Mutating a nanobody against a BMT5-like methyltransferase domain

The target was the 25S rRNA (uridine-N(3))-methyltransferase BMT5-like domain-containing protein from the Heliantheae alliance.

Target sequence: MYSHQPGSPQQQPEEEPEEGGKDVIPELYNTSQKILIACLEDFTVACEIASKLGDATNIVVMSPYSCGEMKRLYENARSQMLDLSKLGATIVFDADFHKFHEDSRINHTRYDRIILV

Starting nanobody, numbered sequentially: QVQLQESGGGLVQAGDSLRLSCAASGRTFSDYVMGWFRQAPGKEREFVAASLDTDVVADSVKGRFTISRNNAKNTVYLQMNSLKPEDTAVYYCVAQSLSGTLSFRKAGAYNYWGQGTQVTVSS

Backbone model:
Amino acid sequence: MYSHQPGSPQQQPEEEPEEGGKDVIPELYNTSQKILIACLEDFTVACEIASKLGDATNIVVMSPYSCGEMKRLYENARSQMLDLSKLGATIVFDADFHKFHEDSRINHTRYDRIILV
Amino acid sequence: QVQLQESGGGLVQAGDSLRLSCAASGRTFSDYVMGWFRQAPGKEREFVAASLDTDVVADSVKGRFTISRNNAKNTVYLQMNSLKPEDTAVYYCVAQSLSGTLSFRKAGAYNYWGQGTQVTVSS
Repeated sequence: MYSHQPGSPQQQPEEEPEEGGKDVIPELYNTSQKILIACLEDFTVACEIASKLGDATNIVVMSPYSCGEMKRLYENARSQMLDLSKLGATIVFDADFHKFHEDSRINHTRYDRIILV
Repeated sequence: QVQLQESGGGLVQAGDSLRLSCAASGRTFSDYVMGWFRQAPGKEREFVAASLDTDVVADSVKGRFTISRNNAKNTVYLQMNSLKPEDTAVYYCVAQSLSGTLSFRKAGAYNYWGQGTQVTVSS
């Protein structure tokens, strides 16, 4: 008896698009966003964000303390700043959080996100 | 006063290796990020490698270039293997104190720059 062969789907392999800058963390942050993180204490939260993204080249982290003060105040600060830097982040010390818009190390970038932690 | 002096540049053929050295004077650099930038003709300065406790190497040279340092001699090295014509550039030794701004990859974070050494790779 006759059988009708349904048309075999001829699918070319679907090429997954490379979406520059976007990744699997879509509701909070992605690597295409320019992010300013104001850290009132140590860099723990900044490290968590950078680690989850895996690429921090668009992240600027600012601290009100000097590098030396951070290392004296927080046991893990040195390892945190090196981890951030390895992922590509820029860390700005001695930043005035009330006047960061006047700080030439910070104010030349238009940030998509500004986070206070 | 801090001074950085590069050496080891020269003319080589594609596929060759070179080792650049940078001697730092004026103070101990054990707590400084030390590294290398390069500038090819007609291009902007490009990050190559940096080292402090950990090493970072630019993606364009990963697997071919290695940075190392000897803190007792205040010296940083760039081992360049499998050289290509596109590696032709003036190579600058750089150092940054951990004050003000910290960035391994951004030229503006580096307070100290050597005079540069020419590396030319012919095909």

All structures and changes in binding described here were computed, not measured.

The first design was Leu98Pro, in CDR3, and predicted binding moved downward. Leu98 had rested against the target's helical Cys67, which proline only grazed. Losing that packing, or stiffening the loop, may have been the cost in this setting. The starting sequence remained the reference.

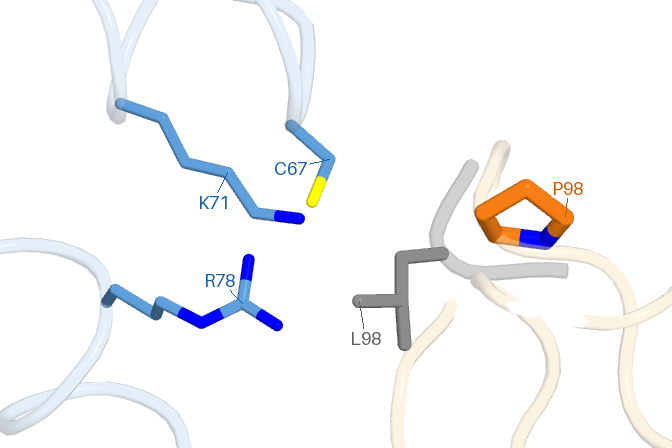
Leu98Pro near target Cys67, Lys71 and Arg78, with the old side chain gray, the new one orange and target residues blue. Throughout, dashed lines are the polar contacts of just the one model drawn; the text counts only contacts that most of the models share.

Asp31Trp + Leu52Phe + Arg105Tyr reduced predicted binding and was set aside. In CDR1, Asp31 had formed salt bridges with target Lys71 and Arg78, while tryptophan found no lasting partner. Phe52 in CDR2 kept contact with target Leu82 and reached Arg78. Tyr105 in CDR3 preserved a hydrogen bond to the target's Lys86 backbone and added packing there and at Gly88. The extra aromatic contact plausibly failed to repay the lost charge pairing.

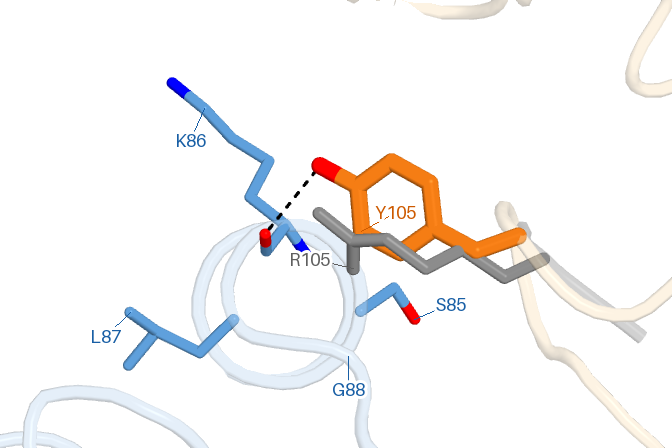
The binder's Arg105Tyr beside target Ser85, Lys86, Leu87 and Gly88.

In the Val56Asp + Gly100Tyr + Lys106Met variant, modelled recognition of the target was poorer, and the reference stood. Asp56 lay against target Lys86, as valine had. Tyr100 retained glycine's backbone hydrogen bonds to target Phe93 and Arg105 and added side-chain contact with that arginine. Methionine, however, could not replace the hydrogen bond from binder Lys106 to target Thr90. Any of the mutations could have contributed.

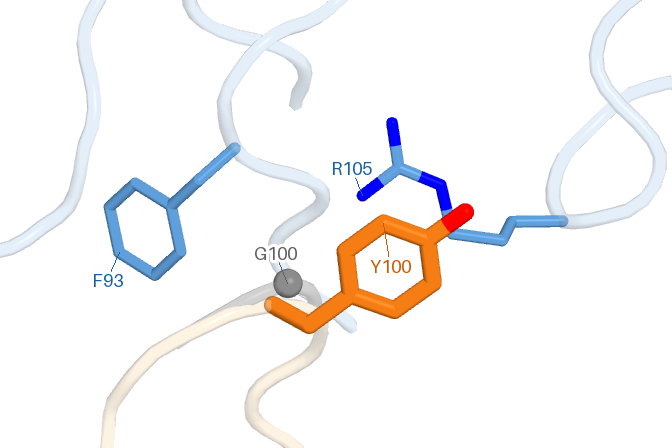
Gly100Tyr with target Phe93 and Arg105.

Ser97Asp, in CDR3, seemed to favor complex formation in the model and became the reference. Neither serine nor aspartate touched the target consistently, so the contacts did not explain the gain. An effect on loop shape or overall charge was possible.

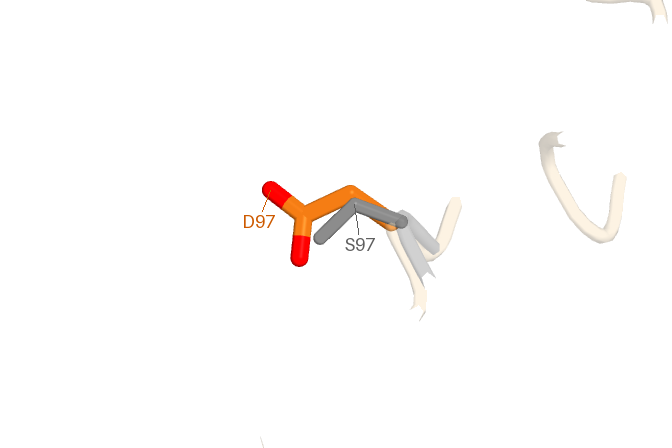
Ser97Asp, with no target residue close enough to be drawn.

With Leu52Thr + Leu98Thr + Leu102Arg, predicted binding fell steeply, and the design was dropped. Leu52 had covered target Leu82, and Leu98 had met Cys67. Leu102 had nestled against target Met81 and Ile91 while pairing its backbone with Ile91. The model could not place the variant reliably. Putting polar or charged groups on these greasy surfaces was a likely cause.

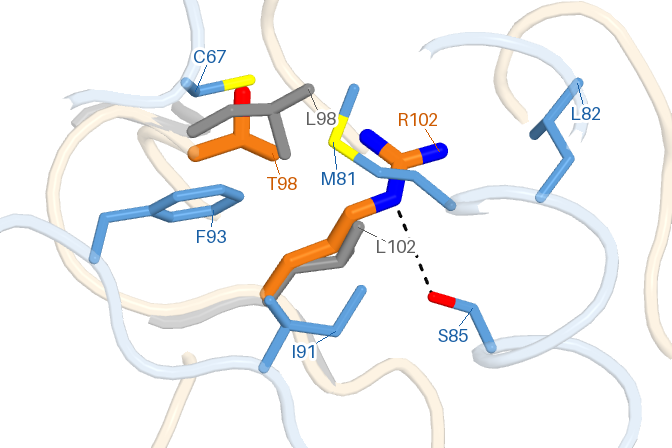
Leu102Arg and Leu98Thr with target Cys67, Met81, Leu82, Ser85, Ile91 and Phe93.

Gly100Phe + Leu102Met + Phe104Glu sharply reduced computed binding and was also discarded. The backbone hydrogen bonds at binder positions 100 and 102 survived, and Met102 spread onto target Leu82 and Ser85. Phe104 had leaned on the target helix at Ser85 and Lys86; glutamate hydrogen-bonded to Ser85 but left Lys86. Binder Leu98 also lost its packing with Cys67. New polar contacts may have been a poor substitute for the ring, though its removal was not tested alone.

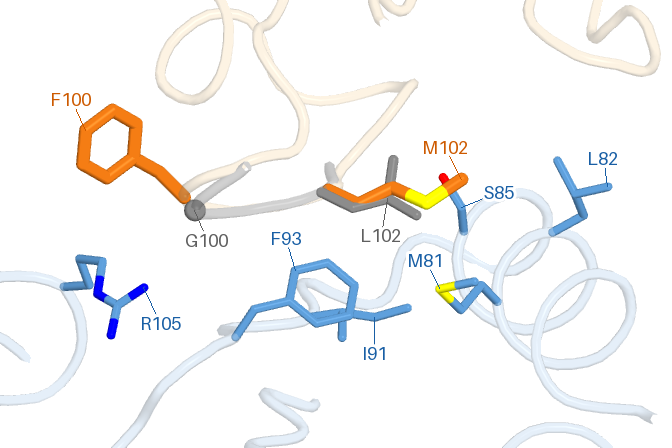
Leu102Met and Gly100Phe with target Met81, Leu82, Ser85, Ile91, Phe93 and Arg105.

For Thr28Ser + Asp53Glu + Val56Ala, predicted recognition was better, and this became the reference. Position 28 in CDR1 had no stable target contact either way. In CDR2, Glu53 kept aspartate's salt bridge to target Arg78 and its packing with Leu82, while Ala56 largely withdrew from Lys86. Nearby, binder Thr54 settled against Leu82, and the Asp55 backbone hydrogen-bonded to Lys86. Binder Ser103 replaced Lys106 as the hydrogen-bond partner of target Thr90. A longer acid and a smaller residue at 56 may together have seated CDR2 better.

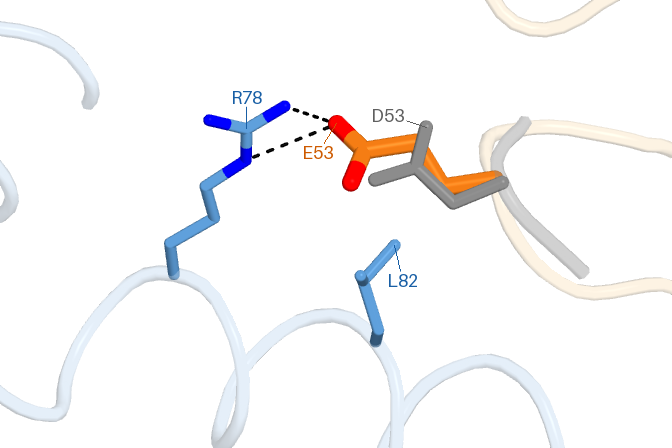
Asp53Glu with target Arg78 and Leu82.

Gly100Trp + Thr101Tyr + Ser103Met seemed to strongly disfavor complex formation in the model and was not kept. No dependable bound arrangement emerged. In the reference, these small CDR3 residues ran along the target's strand and adjoining loop: Gly100 bonded to Phe93, Thr101 made light contact, and Ser103 bonded to Thr90. Enlarging them together may have crowded the backbone pairing, and methionine lacked serine's hydroxyl.

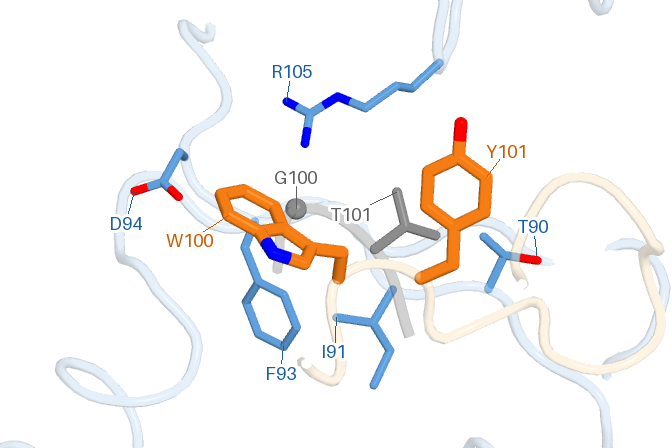
Gly100Trp and Thr101Tyr, laid onto the earlier design's pose, with target Thr90, Ile91, Phe93, Asp94 and Arg105.

After Glu53Asp + Phe104Tyr + Arg105Leu, modelled binding dropped far below the reference, which stayed in place. Asp53 still paired with target Arg78, and Tyr104 added contact with Leu82. Binder Arg105 had lain across the target's loop residues Thr57 and Gly88, but the shorter leucine reached only Gly88. Binder Thr54 left Leu82, and the hydrogen bond to target Thr90 shifted from Ser103 back to Lys106. Some of the earlier rearrangement was thus undone, which may have contributed.

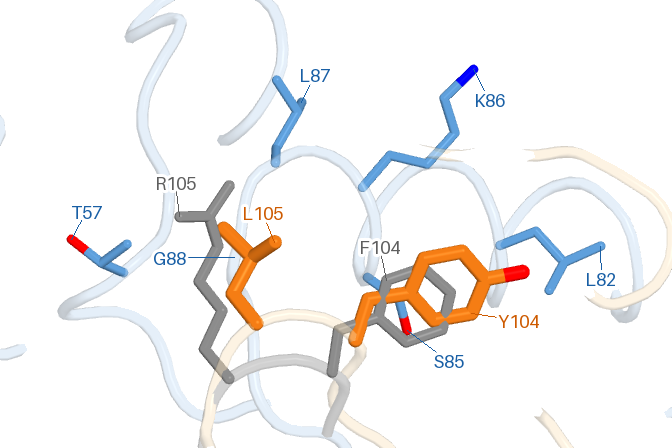
The binder's Arg105Leu and Phe104Tyr with target Thr57, Leu82, Ser85, Lys86 and Gly88.

Leu52Asn + Asp55Asn + Ser103Asn greatly reduced predicted binding and went no further. Asn52 stayed against target Leu82 and added a hydrogen bond to Arg78. Asn103 kept serine's bond to Thr90 and added bonds to the Gly88 and Ala89 backbone. Asn55, though, lost the backbone bond to target Lys86. Hydrogen bonds must repay the cost of shedding water, and these perhaps did not offset a polar group beside Leu82 and a missing acid near Lys86.

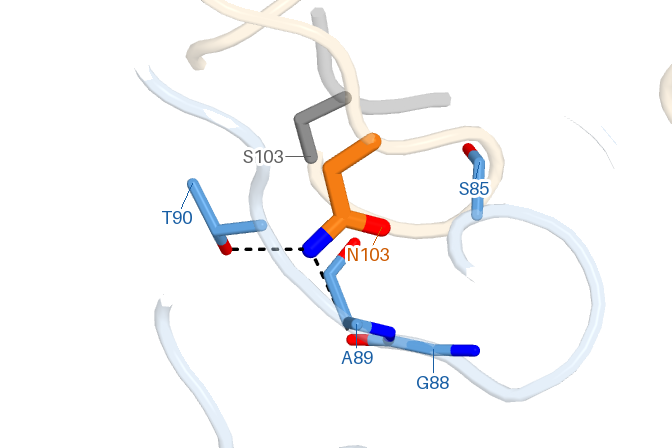
Ser103Asn with target Ser85, Gly88, Ala89 and Thr90.

In the Glu53Arg + Phe104Leu + Arg105Thr variant, computed recognition was much poorer, leaving the reference unchanged. The binding geometry was too uncertain to assign contacts. Arginine at 53 put a positive charge where glutamate had paired with target Arg78, so repulsion was a reasonable suspect. The other mutations shrank side chains that had covered target Ser85 and Lys86, and Thr57 and Gly88.

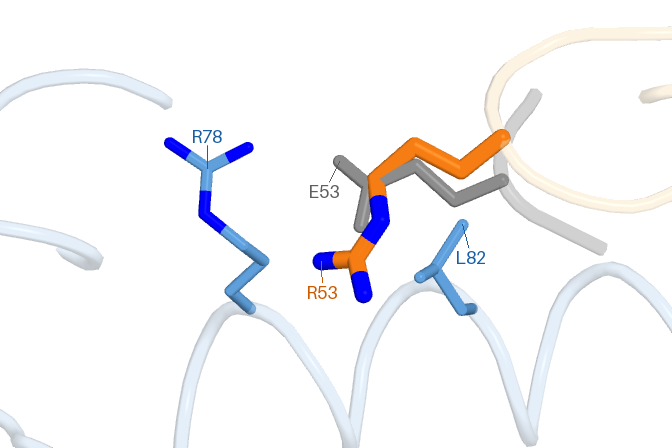
Glu53Arg with target Arg78 and Leu82.

Thr54Val + Leu98Pro + Thr101Glu appeared to favor the modelled complex and was adopted as the reference. Val54 met target Leu82 as threonine had, with a methyl replacing the hydroxyl beside that hydrophobic residue. Thr101 had only brushed the target, whereas Glu101 lay against its Thr90 and Arg105, bringing an acid near a positive charge. Leu98Pro had been unfavorable alone, but by now Leu98 only skimmed target Cys67 and Phe93, so proline perhaps had little packing to lose. Credit could not be divided among the mutations.

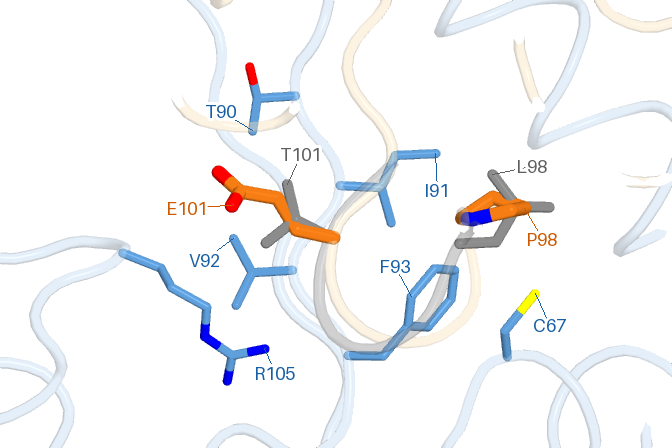
Thr101Glu and Leu98Pro with target Cys67, Thr90, Ile91, Phe93 and Arg105.

With Glu101Asp alone, predicted binding plunged, and glutamate was retained. The model no longer settled on a trustworthy complex. Aspartate has the same charge but is one methylene shorter, which suggested that this position needed glutamate's reach toward target Thr90 and Arg105, or its backbone preferences, and that charge was not enough.

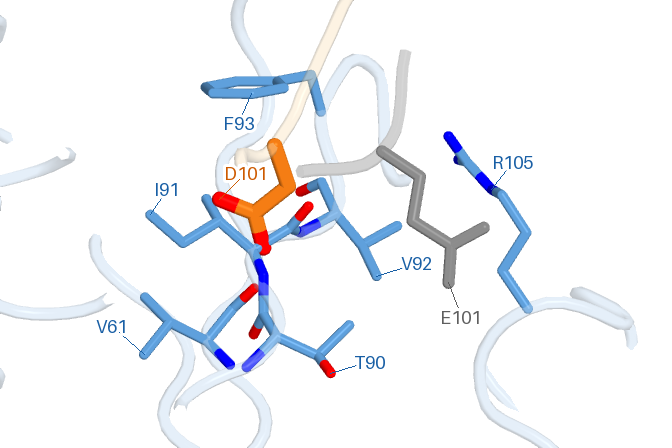
Glu101Asp, laid onto the earlier design's pose, with target Thr90, Ile91, Val92, Phe93 and Arg105.

Asp55Glu + Gly100Trp + Phe104Tyr lowered computed binding and was not carried forward. Glu55 kept the backbone bond to target Lys86. Trp100 preserved glycine's backbone bonds and rested against target Arg105, so a large residue could fit here. But Tyr104 held only Ser85, losing Lys86, and binder Leu52 came away from Leu82. A looser grip on the target helix may have outweighed the new contact.

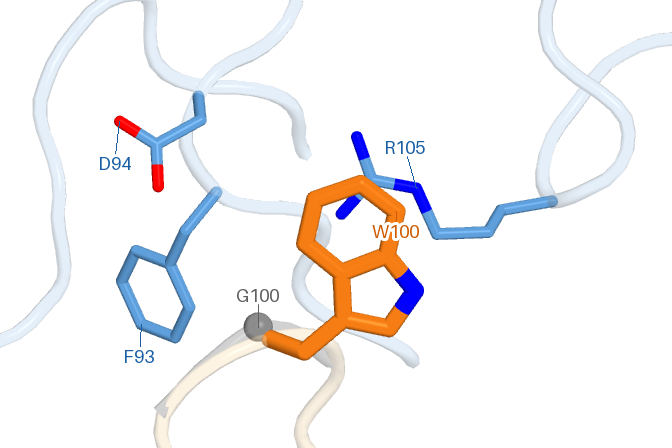
Gly100Trp with target Phe93, Asp94 and Arg105.

For Gly100Asp + Phe104Tyr + Arg105Glu, predicted recognition was far poorer, and the reference held. No credible docked structure was found. The mutations added acids to a CDR3 already carrying Asp97 and Glu101, and reversed the charge of the binder side chain that had covered target Thr57 and Gly88. Repulsion within the loop, or loss of glycine's flexibility, might have disturbed its shape.

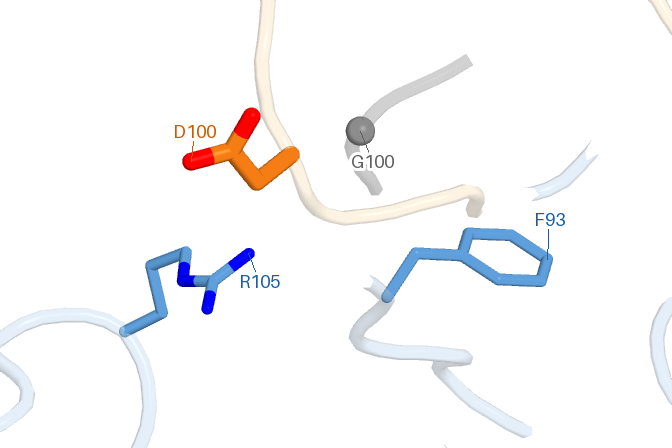
Gly100Asp with target Phe93 and Arg105.

Ser99Val + Glu101Phe + Phe104Leu seemed to heavily disfavor complex formation in the model and was rejected. Its position on the target was unresolved. Ser99 had made only glancing contact with target Cys67, Phe93 and Asp94, but the other mutations removed the glutamate beside target Arg105 and the ring against Ser85 and Lys86. Those losses were the likelier explanation.

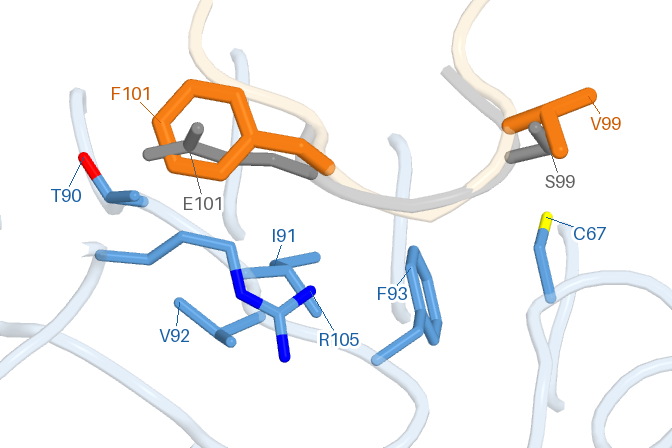
Glu101Phe and Ser99Val with target Cys67, Thr90, Ile91, Phe93 and Arg105.

The best design overall carried Thr28Ser + Asp53Glu + Thr54Val + Val56Ala + Ser97Asp + Leu98Pro + Thr101Glu. It was predicted to bind far better than the start, with a confidently modelled interface.

Final nanobody: QVQLQESGGGLVQAGDSLRLSCAASGRSFSDYVMGWFRQAPGKEREFVAASLEVDAVADSVKGRFTISRNNAKNTVYLQMNSLKPEDTAVYYCVAQDPSGELSFRKAGAYNYWGQGTQVTVSS

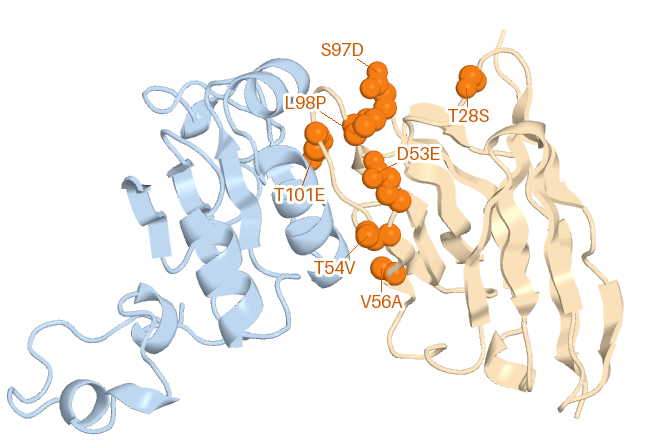
The whole final complex, with the target pale blue, the binder pale orange and side chains that differ from the start as orange spheres.

The predictions favored a CDR2 fitted to the target's helical face: hydrophobic Leu52 and Val54 around Leu82, glutamate at 53 paired with Arg78, and the Asp55 backbone bonded to Lys86. In CDR3, they favored Gly100 and Leu102 pairing backbones with target Phe93 and Ile91, Glu101 reaching target Thr90 and Arg105, and a small hydroxyl at 103 for Thr90. Phenylalanine at 104 covered target Ser85 and Lys86, and the binder's long Arg105 spanned Thr57 and Gly88. Aspartate at 97 helped without a direct contact.

The clearest thing to avoid was shortening Glu101 to aspartate. On evidence from combined mutations only, the predictions also disfavored polar residues at 52, a positive charge at 53 or 102, and replacing the binder's Gly100, Ser103, Phe104 or Arg105, even when the replacement made extra contacts.